The target was an acyltransferase from Lachnospiraceae, possibly just one domain of it: MENAAYISPKCFFGSNKMHFGKGTFINYASFFDGSADIWIGGNCNIGMDCRFITGTHLIEDPSRRAGRYIAEPINIGNGCWIGAGVTILPGVTIGDGTVIGAGAVVTSNCENNSIYAGVPAKLIRRID

The starting binder was an antibody Fv: VH: QVQLQHSGGGLEQPGGSLRISCAASGFTDSVARMSWVRQAPGKGLQWVSTIRVVYGGTHYADSVRGRFTVSRDTSKNMVYLQMNSLRVEDTALYYCVKDNFFKQFWGQGTLVTVSS VL: DIQMTQSPATLSVSPGETVTLSCRASQSVNHVLAWYRHKAGQAPMILVSGGSNRASGAPARFSGSGYGTEFTLTITSLQSEDFAVYYCLQYRTQLYTFGQGTKVEVK

Predicted complex (target, then binder):
């Protein structure tokens, strides 16, 4: 029997560029920016109040620091656990089986089968 | 028309330094990531370094870490590769690459030769 | 680092044939993998990104598939310009890595 992704109430999806794998659970009030594609694999747990940000601006002229717009996709592998209140920035990939501690801000790609936490998120340890 | 224009290649001695650069022009979208890729004579492609325009982050292949520095000038859409402590094995054609998931643009390459 | 291994190392074929090239990653790269064709004297040309998305300007005869550690590029009806070296590239990690290449040559 195929298990579709389960999405809790109050989530925002900014476009149709969201790709969620089978068995993935997305908890309350998470925000999915629609500027570029967001892939989340199968059997992931996404905590409440997460933000998946795919659009941003170049830091440009002092008269308007938010300059030219850019968008980069987010790619989360299979079996990941994303803690509550996590923010993921444009262009980030997270490898299969990785855990992101609650409240982290993920600014760089994360290895497979690891635990990351903090602002900015850093490798805490690898797991088997 | 979109272009990635190379400059700064040439001949250098082992232990020397060289800076190569790449100018991006004609793009309607912002340049989010710039990378350097090289090919030594008779060898395959090797990704050397990447710099992200926003949120920082520079990354290097192990063979060049500590010797090469990638940097950028956002106002001029320029990317630089400062190559210090050059070795003969750094001899290669160096390409700059503008990258996102869906499109990449490659420059024509600039030759760096390291020999005594 | 994630090592990428391509097979076969060399493939001798005739124009018009259909071929399949393989790329294996030492660890999962999700579907964050690209394929390139590289002819001598030219910059590499991207053919496929994201495992299976044909790149803008890439001929329709190229298709990619795979997820995780095993990926393939299929080239239907080989043309004269397709006799070249093909590379896969994982770009999931902070440091991208190429495979060693597969040379496709005329039989």
């Amino acid at each position: 029997m195929e298990n579709a992704a389960y999405i809790s109430p109050k989530c925002f999806f900014g476009s149709n560029k969201m790709h969620f794998g089978k068995g993935t659970f997305i908890n309350y009030a998470s925000f999915f920016d629609g500027s570029a594609d967001i892939w989340i694999g199968g059997n992931c747990n996404i905590g409440m109040d997460c933000r998946f940000i795919t659009g941003t601006h170049l830091i440009e002229d002092p008269s308007r620091r938010a300059g030219r717009y850019i968008a980069e996709p987010i790619n989360i592998g299979n079996g990941c656990w994303i803690g509550a209140g996590v923010t993921i920035l444009p262009g980030v990939t997270i490898g299969d089986g990785t855990v992101i501690g609650a409240g982290a801000v993920v600014t760089s790609n994360c290895e497979n089968n690891s635990i990351y936490a903090g602002v900015p998120a850093k490798l805490i340890r690898r797991i088997d | 028309q979109v272009q990635l224009q190379h400059s700064g290649g040439g001949l250098e001695q082992p232990g020397g330094s060289l800076r190569i650069s790449c100018a991006a022009s004609g793009f309607t979208d912002s340049v989010a990531r710039m990378s350097w890729v090289r090919q030594a004579p008779g060898k395959g492609l090797q990704w050397v370094s990447t710099i992200r325009v926003v949120y920082g982050g520079t990354h290097y292949a192990d063979s060049v870490r500590g010797r090469f520095t990638v940097s950028r000038d956002t106002s001029k859409n320029m990317v630089y590769l400062q190559m210090n402590s050059l070795r003969v094995e750094d001899t290669a054609l160096y390409y700059c690459v503008k990258d996102n998931f869906f499109k990449q643009f490659w420059g024509q390459g600039t030759l760096v030769t390291v020999s005594s | 680092d994630i090592q990428m291994t391509q097979s076969p190392a060399t493939l001798s074929v005739s124009p018009g044939e259909t071929v399949t090239l393989s790329c294996r990653a030492s660890q999962s790269v999700n579907h964050v993998l690209a394929w390139y064709r590289h002819k001598a004297g030219q910059a590499p040309m991207i053919l496929v990104s994201g495992g299976s998305n044909r790149a803008s300007g890439a001929p329709a005869r190229f298709s990619g598939s795979g997820y995780g550690t095993e990926f393939t590029l299929t080239i239907t009806s080989l043309q004269s310009e397709d006799f070249a070296v093909y590379y896969c590239l994982q770009y999931r990690t902070q440091l991208y890595t190429f495979g060693q290449g597969t040379k496709v040559e005329v039989k």

The site spanned strands and loops of the target. The heavy chain lay against target L58 and I70, with heavy R33 and R52 forming salt bridges to target E72. The light chain reached target W39, N75, the T93 to D96 loop and the stretch from N109 to N112.

Every structure and binding effect described here was computed by a predictive model, not measured. Numbering is sequential along each chain, and the template is the best design at any given point.

The first round changed D to E at heavy position 29 (CDR-H1), N to M at light 30 (CDR-L1) and R to M at light 92 (CDR-L3). The modelled interaction got stronger, and this became the template. Light M30 traded hydrogen bonds with target N75 and I94 for packing on G77. Light M92 lost several of arginine's hydrogen bonds but kept one to target N109 and packed on T93 and N112. Heavy E29 only grazed target R68. Flexible, nonpolar side chains may have suited these loops, though no single substitution could take the credit.

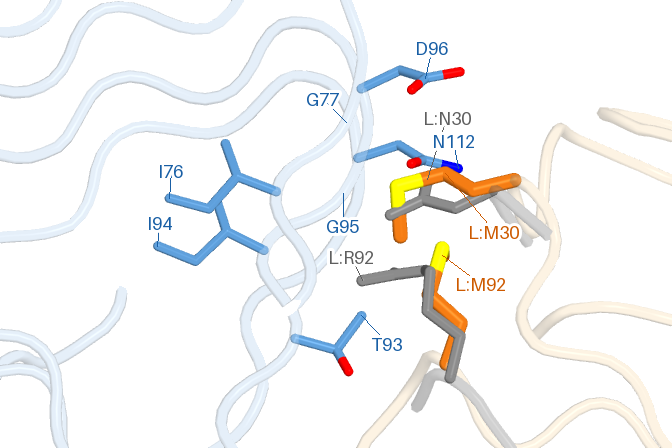
Light R to M at 92 and N to M at 30 near target G77, T93 and N112, with old side chains gray, new ones orange and target residues blue. Here and below, any dashes link polar atoms that lie close in one sampled model; the text counts only contacts that most of the models share.

Next came V to G at heavy 31 (CDR-H1), R to K at heavy 52 (CDR-H2) and M to R at light 30. These were expected to reduce affinity sharply and were discarded. The model could not place this variant reliably, so its contacts were unknown. In the template, heavy R52 had bonded to target E72 and P90, light M30 had packed on G77, and heavy V31 had brushed L58 and I70.

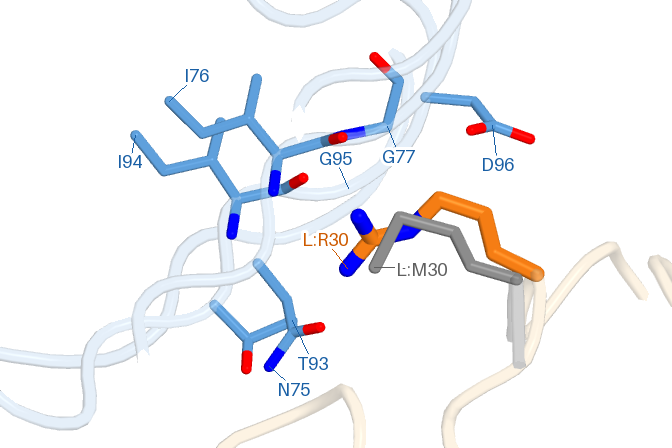
Light M to R at 30, laid onto the earlier pose, near target N75, G77 and I94.

Round three combined V to I at heavy 54 (CDR-H2), F to R at heavy 101 (CDR-H3), and T to Q at light 93 and Q to E at light 94 (both CDR-L3). The result was superior by the score, and all four were kept. Heavy R101 still packed on target P73 but added hydrogen bonds to G91 and N109, which a phenyl ring cannot make. Heavy I54 stayed on target L58 and exchanged T56 for I70. Light E94 bonded to target N109 but lost S108, while light Q93 remained marginal.

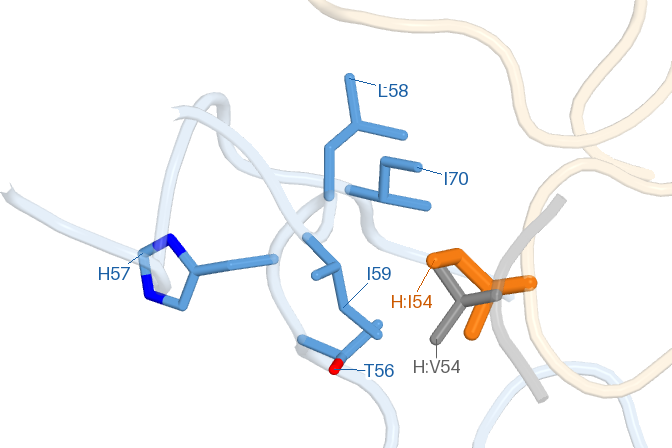
Heavy V to I at 54 beside target T56, L58 and I70.

Four heavy-chain substitutions followed: R to Y at position 33 (CDR-H1), R to K at 52, Y to L at 55 (CDR-H2) and N to K at 100 (CDR-H3). The modelled interaction weakened, so the template stood. Both salt bridges to target E72 vanished, even though lysine kept the charge at 52. Heavy L55 moved from target L89 to T107, and heavy K100 found no steady partner. Heavy R101 also lost its contacts and sat near the like-charged target K17.

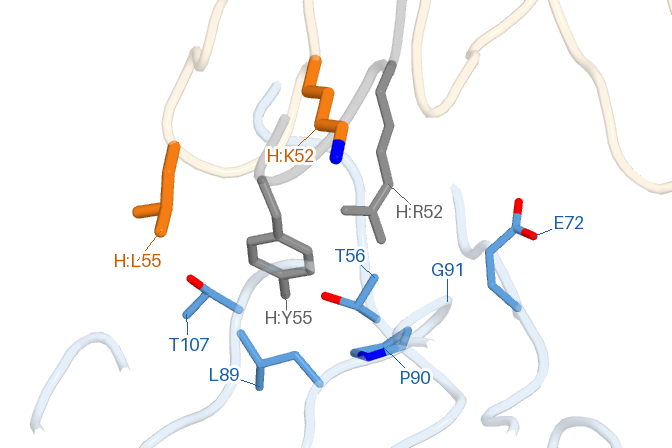
Heavy R to K at 52 and Y to L at 55 near target E72, L89 and T107.

Round five tried R to S at heavy 101, H to P at light 31 (CDR-L1) and M to F at light 92. Predicted affinity was essentially unchanged, and none was adopted. Light P31 let go of target W39 and N75, and heavy S101 replaced arginine's contacts with a hydrogen bond to the target A71 backbone. Light F92 packed on target T93, G95 and N112, perhaps offsetting those losses.

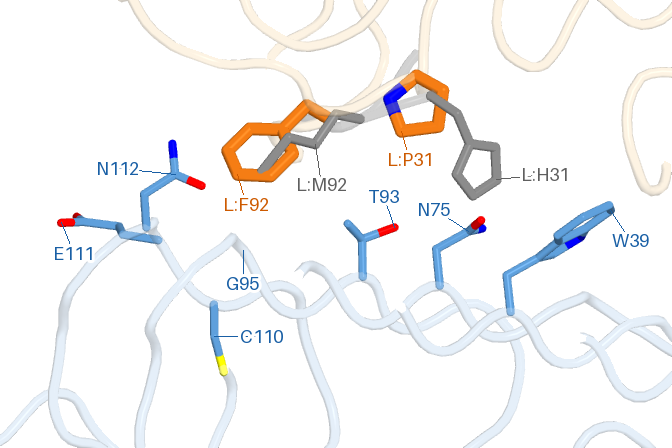
Light M to F at 92 and H to P at 31 near target W39, N75, T93 and N112.

In round six, M to F at light 30 was tested alone. It was far inferior by the score and was dropped. Methionine had nestled against target N75, G77, I94 and G95, whereas the variant had no dependable placement. A rigid ring probably could not fit where a flexible chain had lain close to the target backbone.

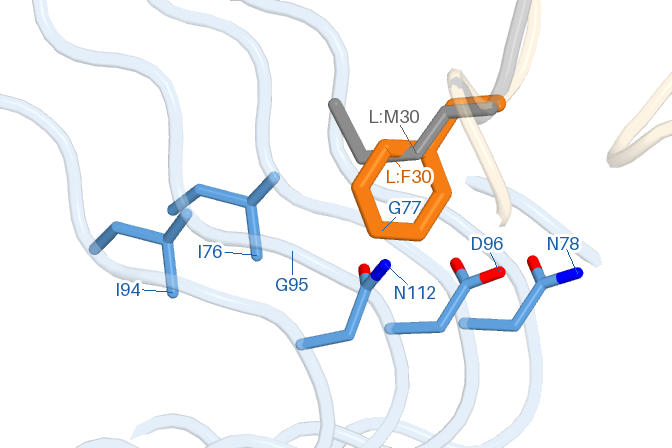
Light M to F at 30, laid onto the earlier pose, near target G77, I94 and G95.

The seventh round made V to A at heavy 31, R to N at heavy 33, H to R at light 31 and M to P at light 92. Together they were expected to reduce affinity and were set aside. Neutral, shorter heavy N33 could not sustain the salt bridge to target E72. Light R31 packed on target W39 without bonding to N75, and light P92 kept only one of two backbone hydrogen bonds, that to target N109. Heavy A31 stayed peripheral.

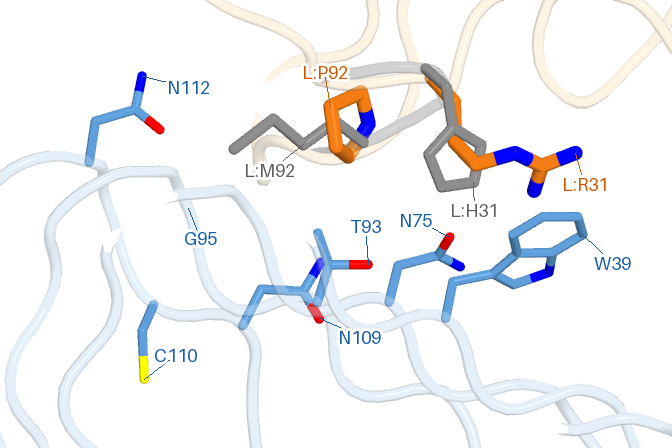
Light M to P at 92 and H to R at 31 near target W39, N75, T93 and N109.

Round eight changed only S to G at heavy 30 (CDR-H1). This was expected to enhance affinity and gave a new template. Serine had packed on target I70, while glycine formed a backbone-to-backbone hydrogen bond with target Y69. Removing the side chain plausibly let the loop settle against that strand. Heavy R33 also gained a bond to target G91 and heavy Y55 packed on T107, although heavy R101 lost its bond to N109.

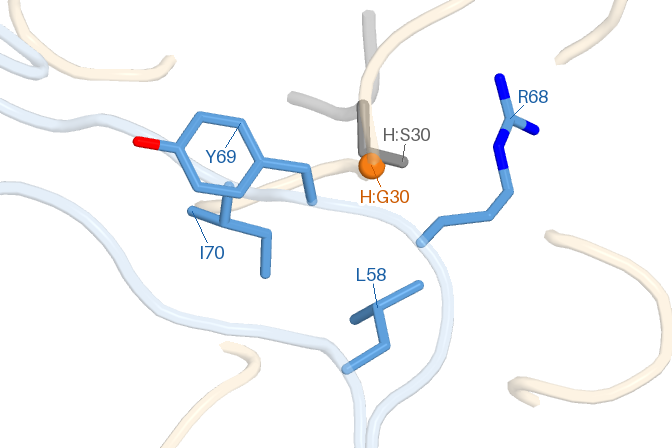
Heavy S to G at 30 beside target Y69 and I70.

Round nine paired H to R at light 31 with Q to L at light 93. The modelled interaction grew stronger, and both were carried forward. This time light R31 preserved both of histidine's contacts, packing on target W39 and bonding to N75. Light L93 packed on target E111, where glutamine had merely skimmed N109, and light framework Y67 gained a bond to the target N78 backbone. Light R31 had also appeared in round seven, a reminder that a group's outcome need not reflect each member.

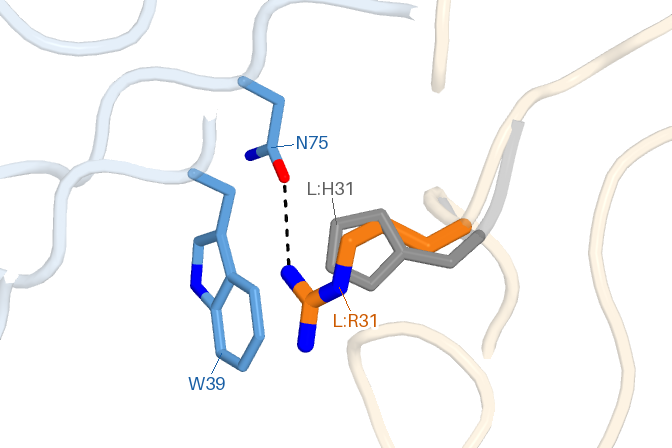
Light H to R at 31 beside target W39 and N75.

With N to I at heavy 100 and E to S at light 94, the score hardly moved, and the template was retained. Light S94 gave up glutamate's hydrogen bonds to target N109, and heavy I100 lost faint contacts with A71 and P73. New packing by heavy I54 on target I70 and heavy F102 on A71 may have compensated.

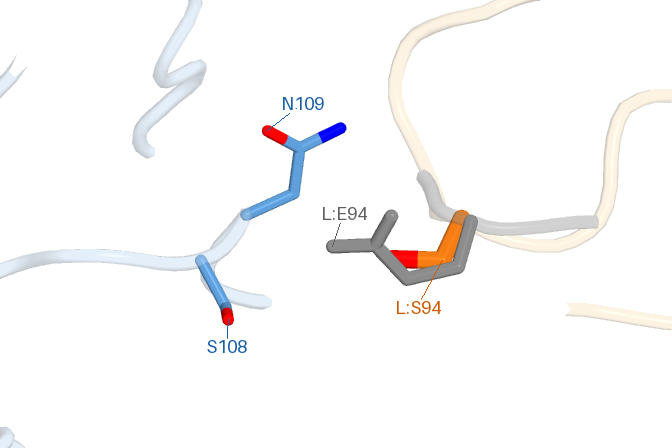
Light E to S at 94 beside target S108 and N109.

Round eleven introduced V to Y at heavy 53 (CDR-H2), S to N at light 28 (CDR-L1) and L to P at light 93. The modelled interaction became much weaker, and the set was rejected. Heavy Y53 still packed on target L58, and light N28 still bonded to D96 and N112. Light P93, however, lost target E111, and light Q27, M30 and Y67 each shed a contact. Proline may have distorted its loop, but the contacts did not fully explain so large a drop.

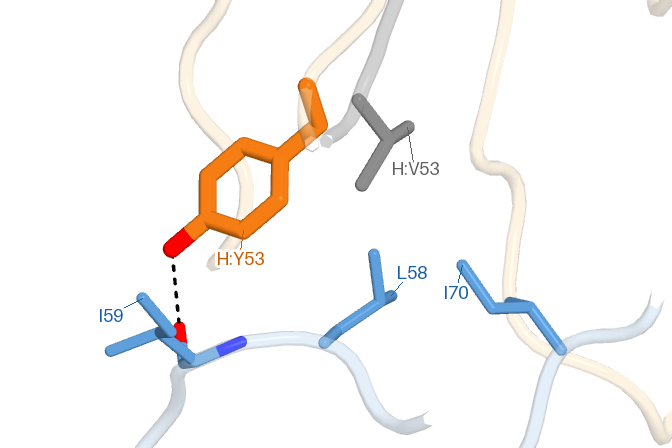
Heavy V to Y at 53 near target L58 and I70.

A lone substitution, E to D at light 94, left expected affinity about level and was not kept. The shorter acid retained one hydrogen bond to target N109, while light M92 lost its own. Together with the serine result, this suggested a tolerant position.

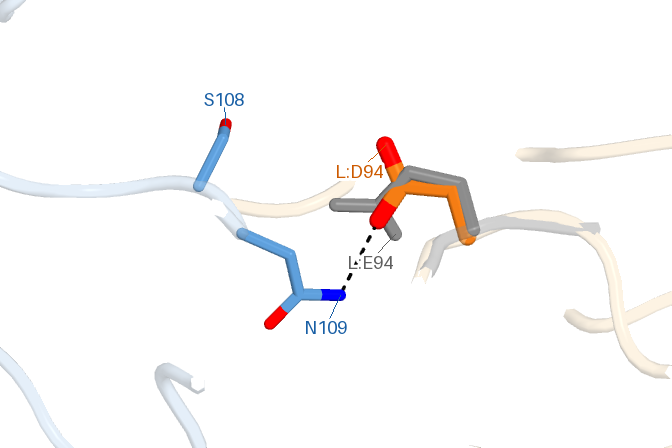
Light E to D at 94 beside target S108 and N109.

Round thirteen altered the heavy chain with G to A at position 30, A to T at 32 (CDR-H1), R to Y at 33 and R to I at 52. The variant was markedly inferior by the score and went no further. Heavy A30 packed on target I70 but lost the backbone bond to Y69. Heavy T32 added a hydrogen bond to target E72, yet heavy Y33 forfeited the salt bridge there, and heavy I52 lost arginine's bonds to the P90 and T107 backbones.

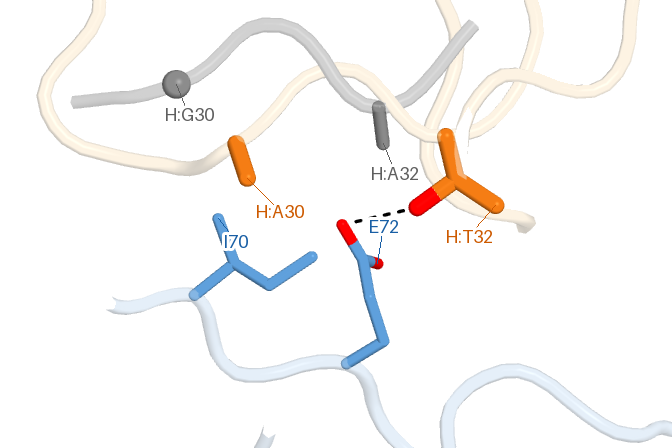
Heavy G to A at 30 and A to T at 32 near target I70 and E72, with the old binder laid onto the new pose.

Round fourteen brought A to D at heavy 32, R to D at heavy 52 and R to Y at light 31. A large reduction in affinity was predicted, and the template stayed. No trustworthy complex emerged. Heavy A32 had packed on target E72 and heavy R52 had lain nearby, so two new acids may have been repelled. Light R31's contacts with target W39 and N75 were also at stake.

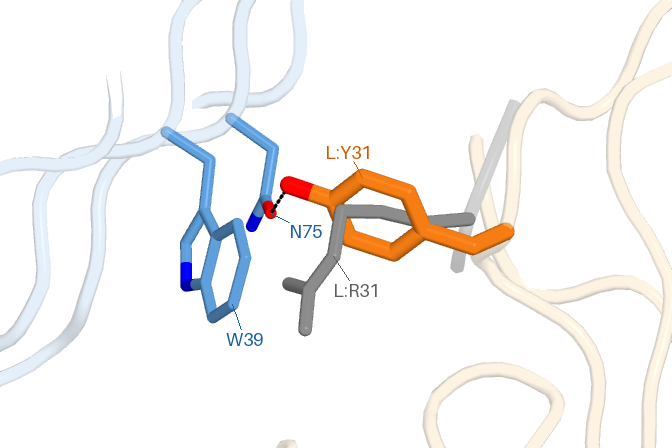
Light R to Y at 31 beside target W39 and N75.

The best design overall was the template from round nine, far superior to the start by the score and with a confidently modelled interface: VH: QVQLQHSGGGLEQPGGSLRISCAASGFTEGVARMSWVRQAPGKGLQWVSTIRVIYGGTHYADSVRGRFTVSRDTSKNMVYLQMNSLRVEDTALYYCVKDNRFKQFWGQGTLVTVSS VL: DIQMTQSPATLSVSPGETVTLSCRASQSVMRVLAWYRHKAGQAPMILVSGGSNRASGAPARFSGSGYGTEFTLTITSLQSEDFAVYYCLQYMLELYTFGQGTKVEVK

It carried heavy E29, G30, I54 and R101 and light M30, R31, M92, L93 and E94.

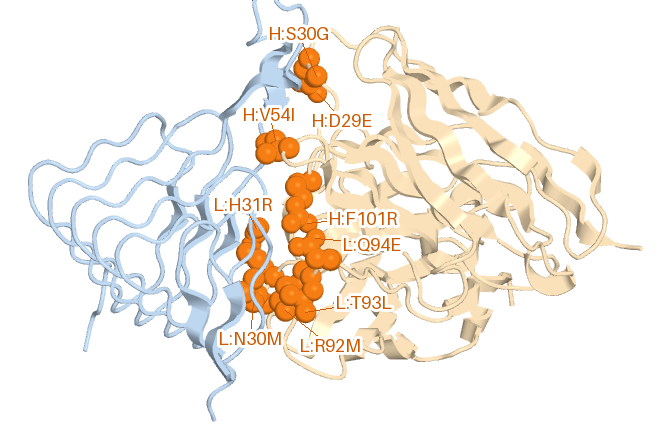
The final complex, with the target pale blue, the binder pale orange and side chains that differ from the start as orange spheres.

Against this target, the predictions favored arginines around target E72 and the P90 to G91 backbone, supplied by heavy positions 33, 52 and 101. Every variant replacing heavy R33 or R52 scored lower, though neither was changed alone, while heavy 101 was more forgiving. The clearest single-position preferences were glycine at heavy 30, bonding to the target Y69 backbone, and flexible methionine over phenylalanine at light 30, against target G77 and G95.

The favored light chain also had a side chain at 31 that could pack on target W39 and bond to N75, a nonpolar residue at 92 with its backbone bonded to target T93 and N109, and leucine at 93 against target E111. Light Q27, S28 and Y67 supplied hydrogen bonds to target D96 and N112, while light 94 tolerated several polar residues. The predictions argued against a ring at light 30 and, more tentatively, against acids near target E72 or proline at light 92 or 93.